Mutating an antibody against the archaeal protein Alba

The starting design is an antibody Fv posed against Alba, a DNA/RNA-binding protein from a Candidatus Bathyarchaeota archaeon. Structures and binding outcomes here are all computed, not measured.

Target: MGSQLDTIKVGKKEVWAYVTACITSFNSGCKELTIRARGDAISKAVDVVNSLERSFLKKIDIKDIKISSDELEDGDKKIWKSAIEIRIAIS

Starting design: VH: QVQLQESGPGLVKPSETLSLTCTVSGGPIDRFYWSWIRQPPGKGLEWIGYILFGEIIQYNPSLKSRVTISVDTAKNQFSLNLNSVTAADTAVYYCARLPFGPPDYIKKNANKHVWGQGTPVTVSS VL: DIVMTQSPLSLPVTPGEPASMSCRSSQSPLLFKGFISLDWYLQKPGQSPQLLIYLASNRASGVSDRFSGSGSGTNFTLKISRVEAEDVGVYYCMQSSVLPHTFGPGTKVDIK

Here is the predicted structure of the unmutated complex.
């Protein structure tokens, strides 16, 4: 089994890398993916979904969008970061 | 510019593990798709798998039970391990940078295609 | 798997004259809207493959304008407008729309 992702965690890479990861997972037989991002990466996560919709031949359906706060550790203290989860599927 | 060089043993015994390393010079390995492709004697090319950004890995399903691709970003290398080899795994093995992605990215990076010289591997007693 | 076939498998050519070869796919190699994920490679004797054409019809950097790619659906063509001795080798088409990425069996071009 190669890398088949059910969740794409959006970080510092370019939008096209995450778009390509999504397409690769769908082409490997995955029907549904979760796109997750925190903080400054949230805008990029939306860009990934929109870019995928514009470029991918198969129709993308946005099933759910959830926002939340994640508690993270920064050294000895705890901080909160905004988070998004976008569930997408192909038809 | 960017150059790729395969290295590893040219002879591997049946049932053992084939291990190859591709050394990338002239550019960082944590970008692009990096692929392994093989060519059995007198036959065509077979895609083995790739690694994207040093993290995302995809394998040919026909080989995925036996194959591992890994990366060492500190040495700017990526590697292929193929377990339990047989004579059918005899081939020239190539590493390559073959850009893949949306069309705008492909057009921007079409000049970035590069292949290693290839390294022959024979599986024999 | 998308099965790629090529014809002819052997193509004797005369320098100065045109040559043409075809590639067929078992399904359309479409991944991105408006684009065909189909590439052509040349492997000269004793060398690694080199990219000639990407996205069915775009020439790679440094590739002679004697080469052109075309096609749609499941049928694709590579043409050489004037064959030169350095064009000898095996020409492979490859699709990258579906995993695994697959190559055709090749068209071997030789000077007759």

Numbering runs sequentially along each chain. Heavy-chain Tyr33, Tyr50, Phe53, Phe100 and Tyr105 line a target helix from Trp16 to Thr24, while heavy-chain Glu55 forms a salt bridge with target Lys13. Light-chain Leu31, Phe32 and Lys33 cover target Ile23 and the stretch from Ser55 to Leu57. Each round starts from the current lead and is compared with it; mutations carry forward only where stated.

1. Problem: Is heavy-chain Gly101→Asp favourable for binding? Solution: No, it is predicted to be unfavourable. Gly101 in CDR-H3 grazes target Thr20, and the variant has no reliable pose. A charged side chain may fit poorly so near the helix.

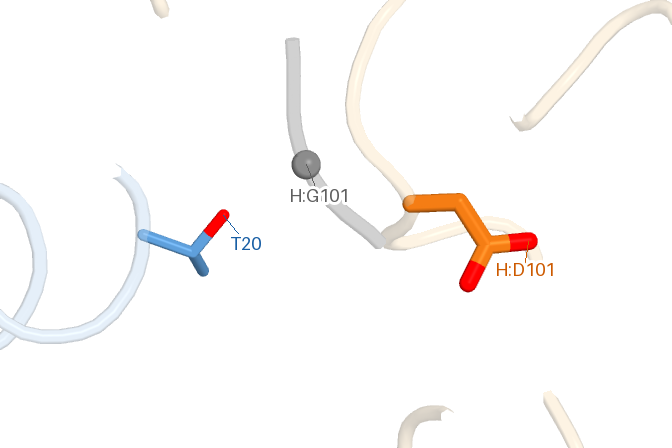
Heavy-chain Gly101→Asp overlaid on the earlier pose near target Thr20, with old side chain gray, new orange and target residues blue. Dashes in these pictures mark polar contacts in a single prediction; the text counts only contacts that most of the models share.

2. Problem: Should I expect light-chain Ser97→Asn to change binding? Solution: Yes, the prediction is much worse. Ser97 in CDR-L3 hydrogen-bonds to target Asn27 through its backbone, and the variant cannot be placed confidently. Asparagine keeps that backbone, so its extra bulk may be the trouble.

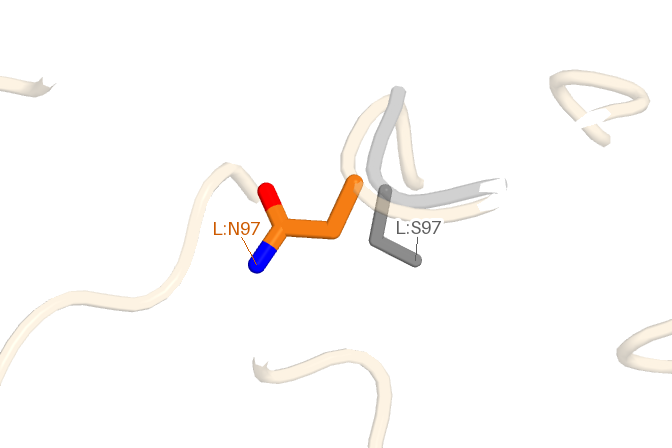
Light-chain Ser97→Asn, with no target residue near enough to draw.

3. Problem: Are heavy-chain Ile57→Gln and Phe100→Leu, with light-chain Ser97→Arg, tolerated? Solution: No, predicted affinity falls sharply. Ile57 has no lasting contact, but Phe100 rests on target Thr20 and Ser97 bonds to target Asn27. The new pose is uncertain, and no single mutation can be blamed.

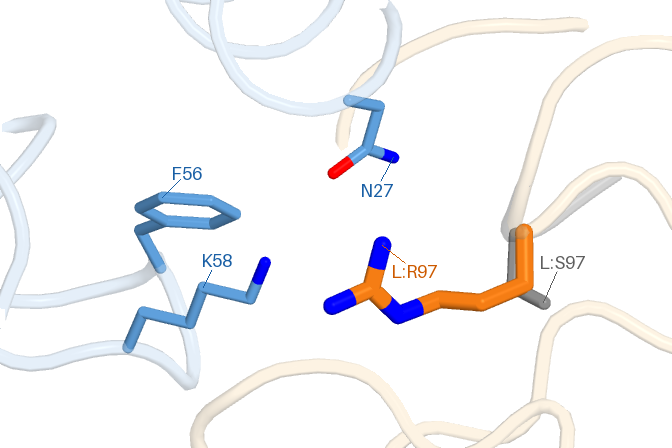
Light-chain Ser97→Arg overlaid on the earlier pose, with target Asn27, Phe56 and Lys58.

4. Problem: How would you classify heavy-chain Phe53→Tyr and Gln58→Ile, with light-chain Leu31→Lys? Solution: Strongly detrimental, as modelled. In the lead, Phe53 covers target Lys13, Trp16 and Ala17, Gln58 meets target Thr24, and Leu31 lies against target Ile23 and Phe56. No dependable pose emerges. Lysine may suit that last, hydrophobic patch poorly, but its effect is not isolated.

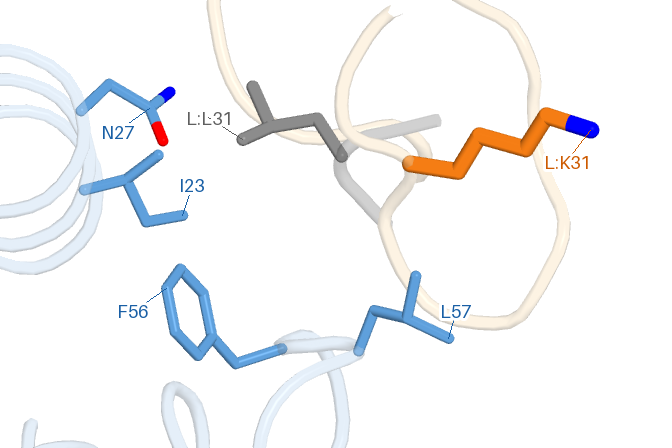
Light-chain Leu31→Lys with target Ile23, Asn27, Phe56 and Leu57.

5. Problem: How would you describe the impact of heavy-chain Gly101→Asn? Solution: Very negative, by prediction. The glycine beside target Thr20 is replaced, and the pose is again unresolved. Since neutral asparagine fares badly too, size or backbone flexibility probably matters more than charge.

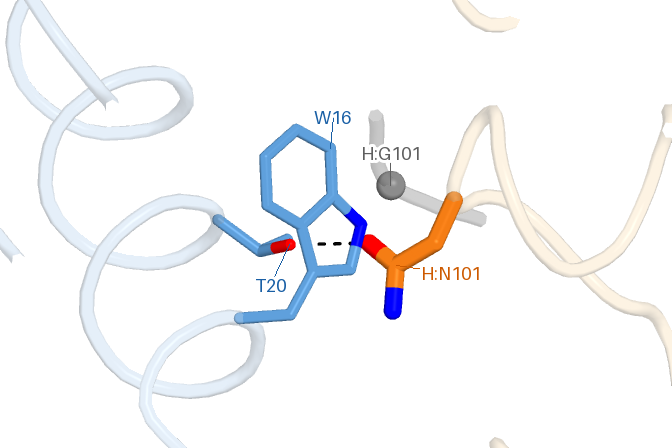
Heavy-chain Gly101→Asn with target Trp16 and Thr20.

6. Problem: Would light-chain Val98→Ile disrupt binding? Solution: Yes, predicted binding weakens. Val98 in CDR-L3 has no consistent target contact and the variant has no trustworthy pose, so contacts offer no explanation.

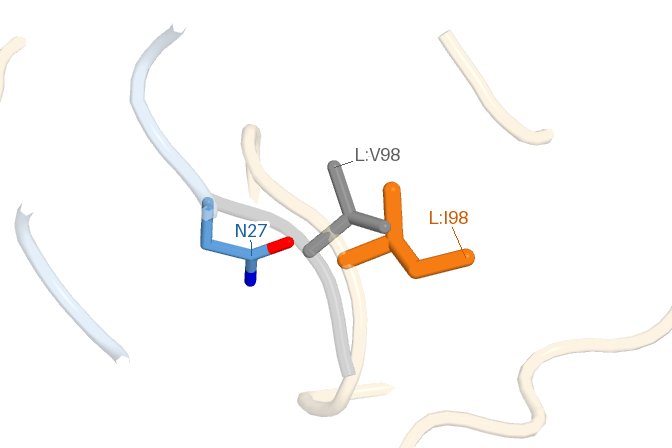
Light-chain Val98→Ile with target Asn27.

7. Problem: Could you say whether light-chain Phe32→Met is favourable? Solution: It is computed to be unfavourable. Phe32 in CDR-L1 sits against target Ile23 and Ser55; with methionine, the docking is uncertain. A flat, rigid ring may fill this spot better than a flexible chain.

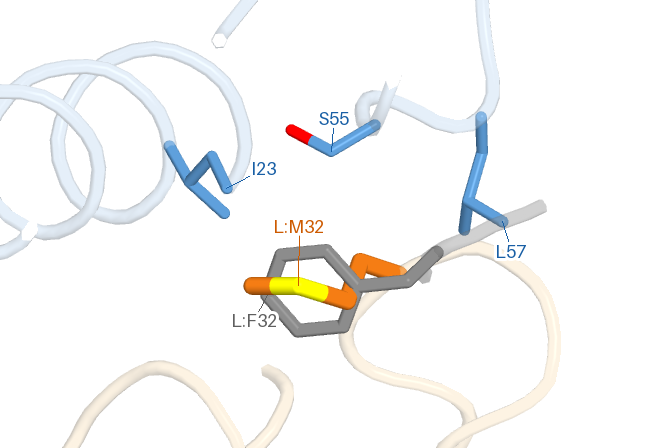
Light-chain Phe32→Met with target Ile23, Ser55 and Leu57.

8. Problem: Should I expect heavy-chain Tyr33→Pro to leave binding intact? Solution: Expect a large change for the better, and the mutation is kept. Tyr33 in CDR-H1 leans on target Thr20, whereas proline makes no stable contact. Heavy-chain Asp30 gains a salt bridge to target Lys13, and heavy-chain Glu55 and Gln58 gain hydrogen bonds to target Tyr18 and Ser25. Light-chain Leu31 loses target Phe56 and Leu57. The benefit probably comes from the antibody settling differently.

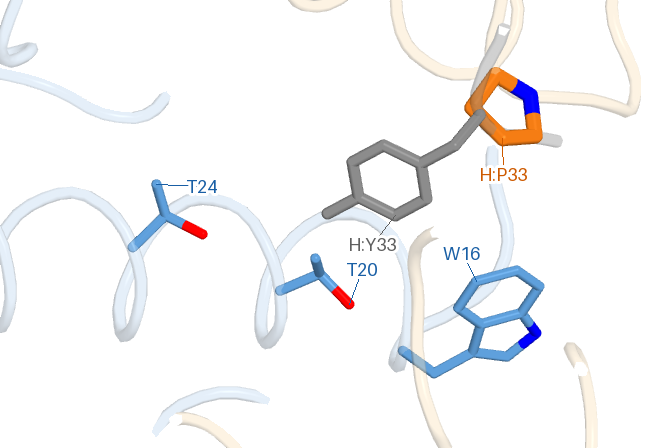
Heavy-chain Tyr33→Pro with target Trp16, Thr20 and Thr24.

9. Problem: Is light-chain Leu30→Val tolerated? Solution: Yes, predicted affinity even improves, and this becomes the current lead. Both CDR-L1 residues touch target Leu57 and make a backbone hydrogen bond to target Asn27, so the contacts leave the gain unexplained.

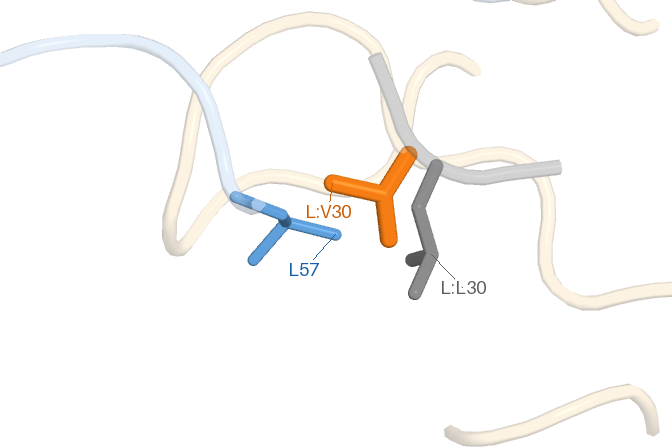
Light-chain Leu30→Val with target Leu57.

10. Problem: How would you classify light-chain Val98→Ile in this lead? Solution: Highly detrimental, by prediction. Val98 now touches target Asn27, as does isoleucine, yet heavy-chain Glu55 and Ile56 lose target Tyr18. The added carbon may nudge the whole antibody out of position.

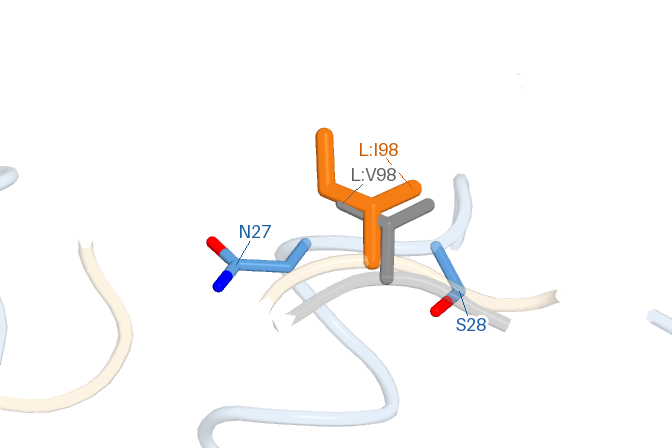
Light-chain Val98→Ile with target Asn27 and Ser28.

11. Problem: What is the impact of heavy-chain Phe100→Glu? Solution: Strongly negative, most likely, in the model. The CDR-H3 ring lies on target Thr20, while glutamate only brushes target Trp16. Despite new contacts elsewhere, light-chain Val30 and Leu99 lose target Asn27 and Ser28. A carboxylate seems a poor substitute for a broad nonpolar face.

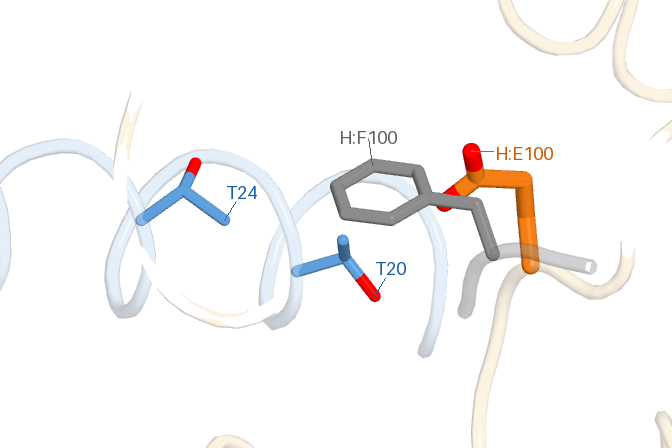
Heavy-chain Phe100→Glu with target Thr20 and Thr24.

12. Problem: Would light-chain Phe32→Tyr disrupt binding? Solution: No, it enhances predicted binding and is carried forward. Tyrosine preserves the ring's contacts with target Val19, Thr20, Ile23 and Ser55, and adds hydrogen bonds to the backbone and side chain of Thr20. Its hydroxyl plausibly outweighs a lost backbone hydrogen bond between heavy-chain Asp30 and target Lys13.

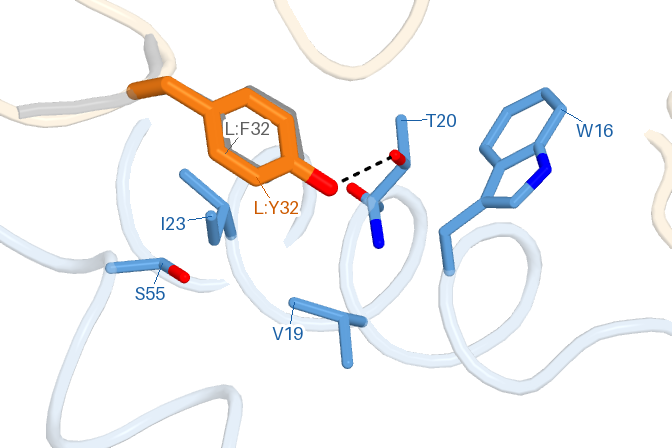
Light-chain Phe32→Tyr with target Val19, Thr20, Ile23 and Ser55.

13. Problem: Is heavy-chain Phe53→Gly a favourable change? Solution: It is predicted to be about neutral, so the lead stands. Phe53 in CDR-H2 spans target Lys13, Glu14, Trp16 and Ala17, while glycine scarcely reaches Lys13. Despite its many neighbours, the ring appears dispensable.

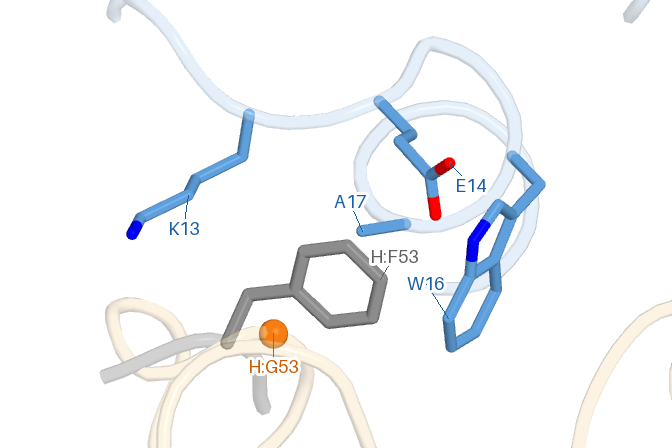
Heavy-chain Phe53→Gly with target Lys13, Glu14, Trp16 and Ala17.

14. Problem: Should I expect heavy-chain Gly54→Lys to change binding? Solution: Yes, expect it to be far worse. Neither residue holds a target contact, but heavy-chain Phe53 loses target Glu14 and Trp16, and heavy-chain Asp30 loses its salt bridge to target Lys13. With these neighbours, CDR-H2 may need glycine's flexibility.

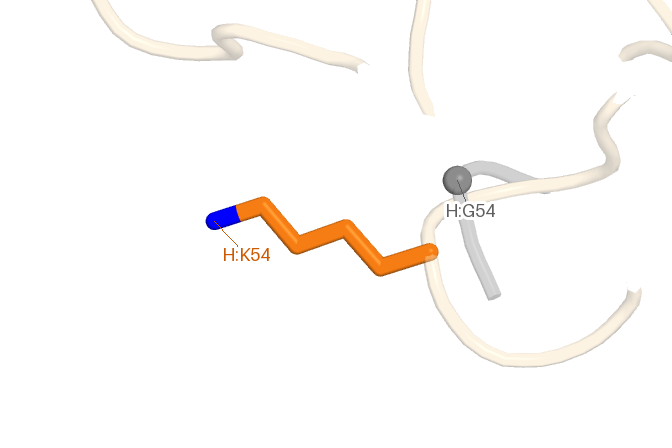
Heavy-chain Gly54→Lys, with no target residue within drawing range.

15. Problem: Are heavy-chain Pro33→Tyr, Phe53→Gly and Gly54→Lys tolerated together? Solution: Yes, predicted affinity rises, and all three enter the current lead. The restored Tyr33 meets target Trp16, where proline had no contact. Gly53 and Lys54 only skim target Lys13, but heavy-chain Leu52 and Ile56 now press against it, although the Asp30 salt bridge goes. Glycine at 53 may restore flexibility lost at 54, but the credit belongs to the combination.

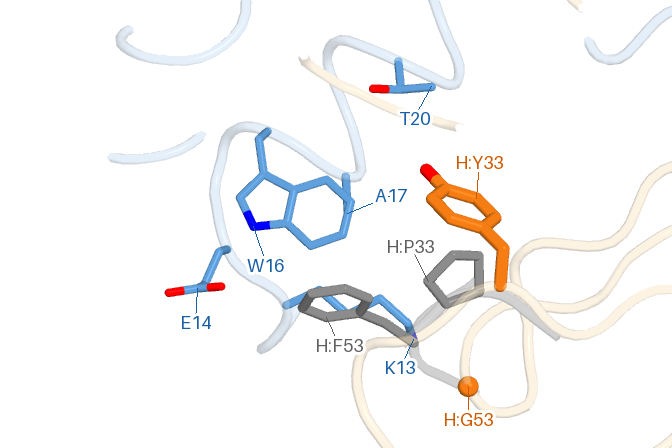
Heavy-chain Phe53→Gly and Pro33→Tyr with target Lys13, Glu14, Trp16, Ala17 and Thr20.

16. Problem: How would you classify heavy-chain Tyr50→His, Glu55→Trp and Pro102→Ile? Solution: Severely detrimental, as computed. Tyr50 and Glu55 lightly touch target Thr24 and Lys13 respectively, and Pro102 sits against target Trp16. The variant finds no convincing pose, and the three effects cannot be separated.

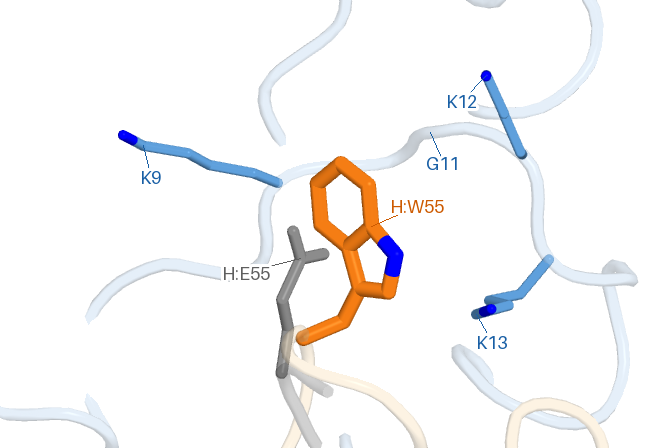
Heavy-chain Glu55→Trp with target Lys9, Gly11, Lys12 and Lys13.

17. Problem: How would you describe the impact of heavy-chain Phe100→Pro? Solution: The predicted impact is very negative. Proline still touches target Thr20, but heavy-chain Tyr33 shifts from target Trp16 toward Ala17 and Thr20, and heavy-chain Leu52 also loses Trp16. As with glutamate, removing the large ring seems to unsettle the wider interface.

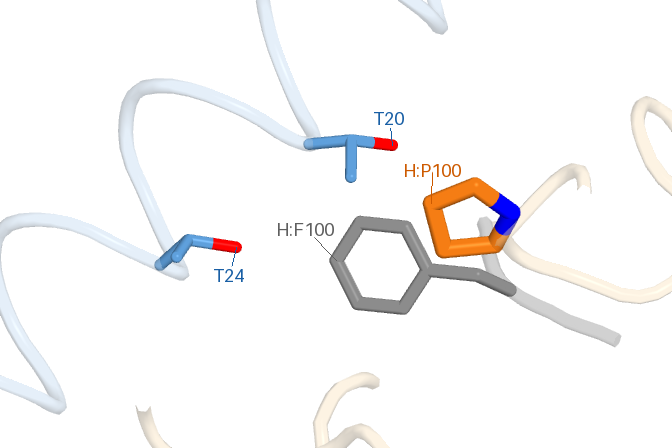
Heavy-chain Phe100→Pro with target Thr20 and Thr24.

18. Problem: Would heavy-chain Leu52→Gly disrupt binding? Solution: No, predicted binding looks undisturbed, and the lead is unchanged. Leucine's packing against target Lys13, Trp16 and Ala17 gives way to a backbone hydrogen bond with Lys13. Heavy-chain Glu55 gains a salt bridge to that lysine and heavy-chain Tyr33 reaches target Ala17, perhaps compensating.

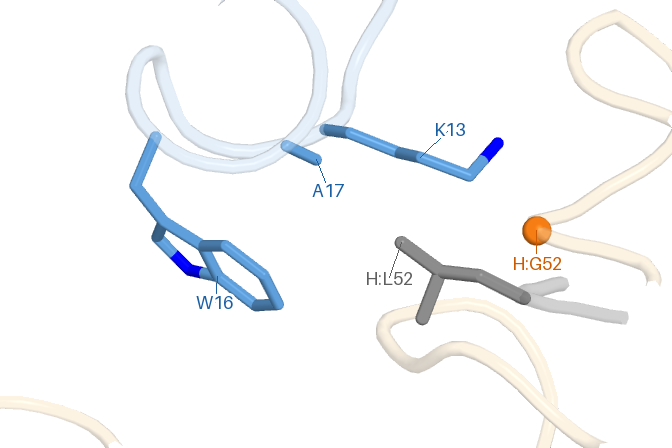
Heavy-chain Leu52→Gly with target Lys13, Trp16 and Ala17.

The best design comes from round 15, with a confidently modelled interface and far better predicted binding than the start. It differs by heavy-chain Phe53→Gly and Gly54→Lys and light-chain Leu30→Val and Phe32→Tyr.

Final design: VH: QVQLQESGPGLVKPSETLSLTCTVSGGPIDRFYWSWIRQPPGKGLEWIGYILGKEIIQYNPSLKSRVTISVDTAKNQFSLNLNSVTAADTAVYYCARLPFGPPDYIKKNANKHVWGQGTPVTVSS VL: DIVMTQSPLSLPVTPGEPASMSCRSSQSPVLYKGFISLDWYLQKPGQSPQLLIYLASNRASGVSDRFSGSGSGTNFTLKISRVEAEDVGVYYCMQSSVLPHTFGPGTKVDIK

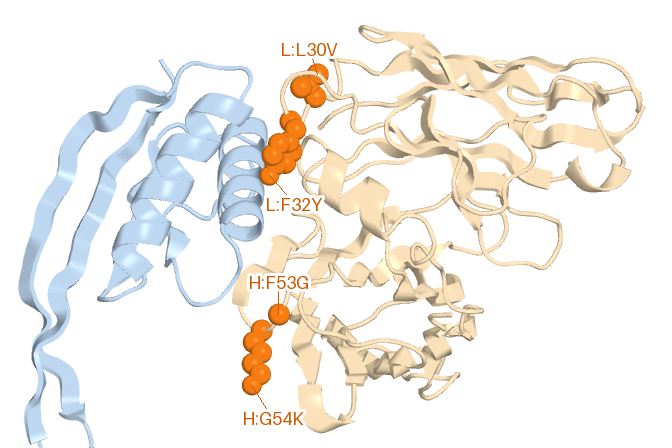
The final complex, target pale blue and antibody pale orange, with side chains that differ from the start as orange spheres.

The predictions favour rings along the target helix: heavy-chain Phe100 on target Thr20, and heavy-chain Tyr33, Pro102 and Tyr105 around target Trp16. Light-chain position 32 does best as tyrosine, combining packing near target Ile23 with hydrogen bonds to Thr20. Compact light-chain Val30, Ser97 and Val98 suit target Asn27, while light-chain Leu31 and Lys33 hold target Ile23 and Ser55.

Near target Lys13 there is more latitude: heavy-chain 52 and 53 each accept glycine, though lysine at 54 is favoured only alongside Tyr33 and Gly53. The predictions argue against aspartate or asparagine at heavy-chain 101, larger residues at light-chain 97 or 98, and losing the aromatic ring at heavy-chain 100 or light-chain 32.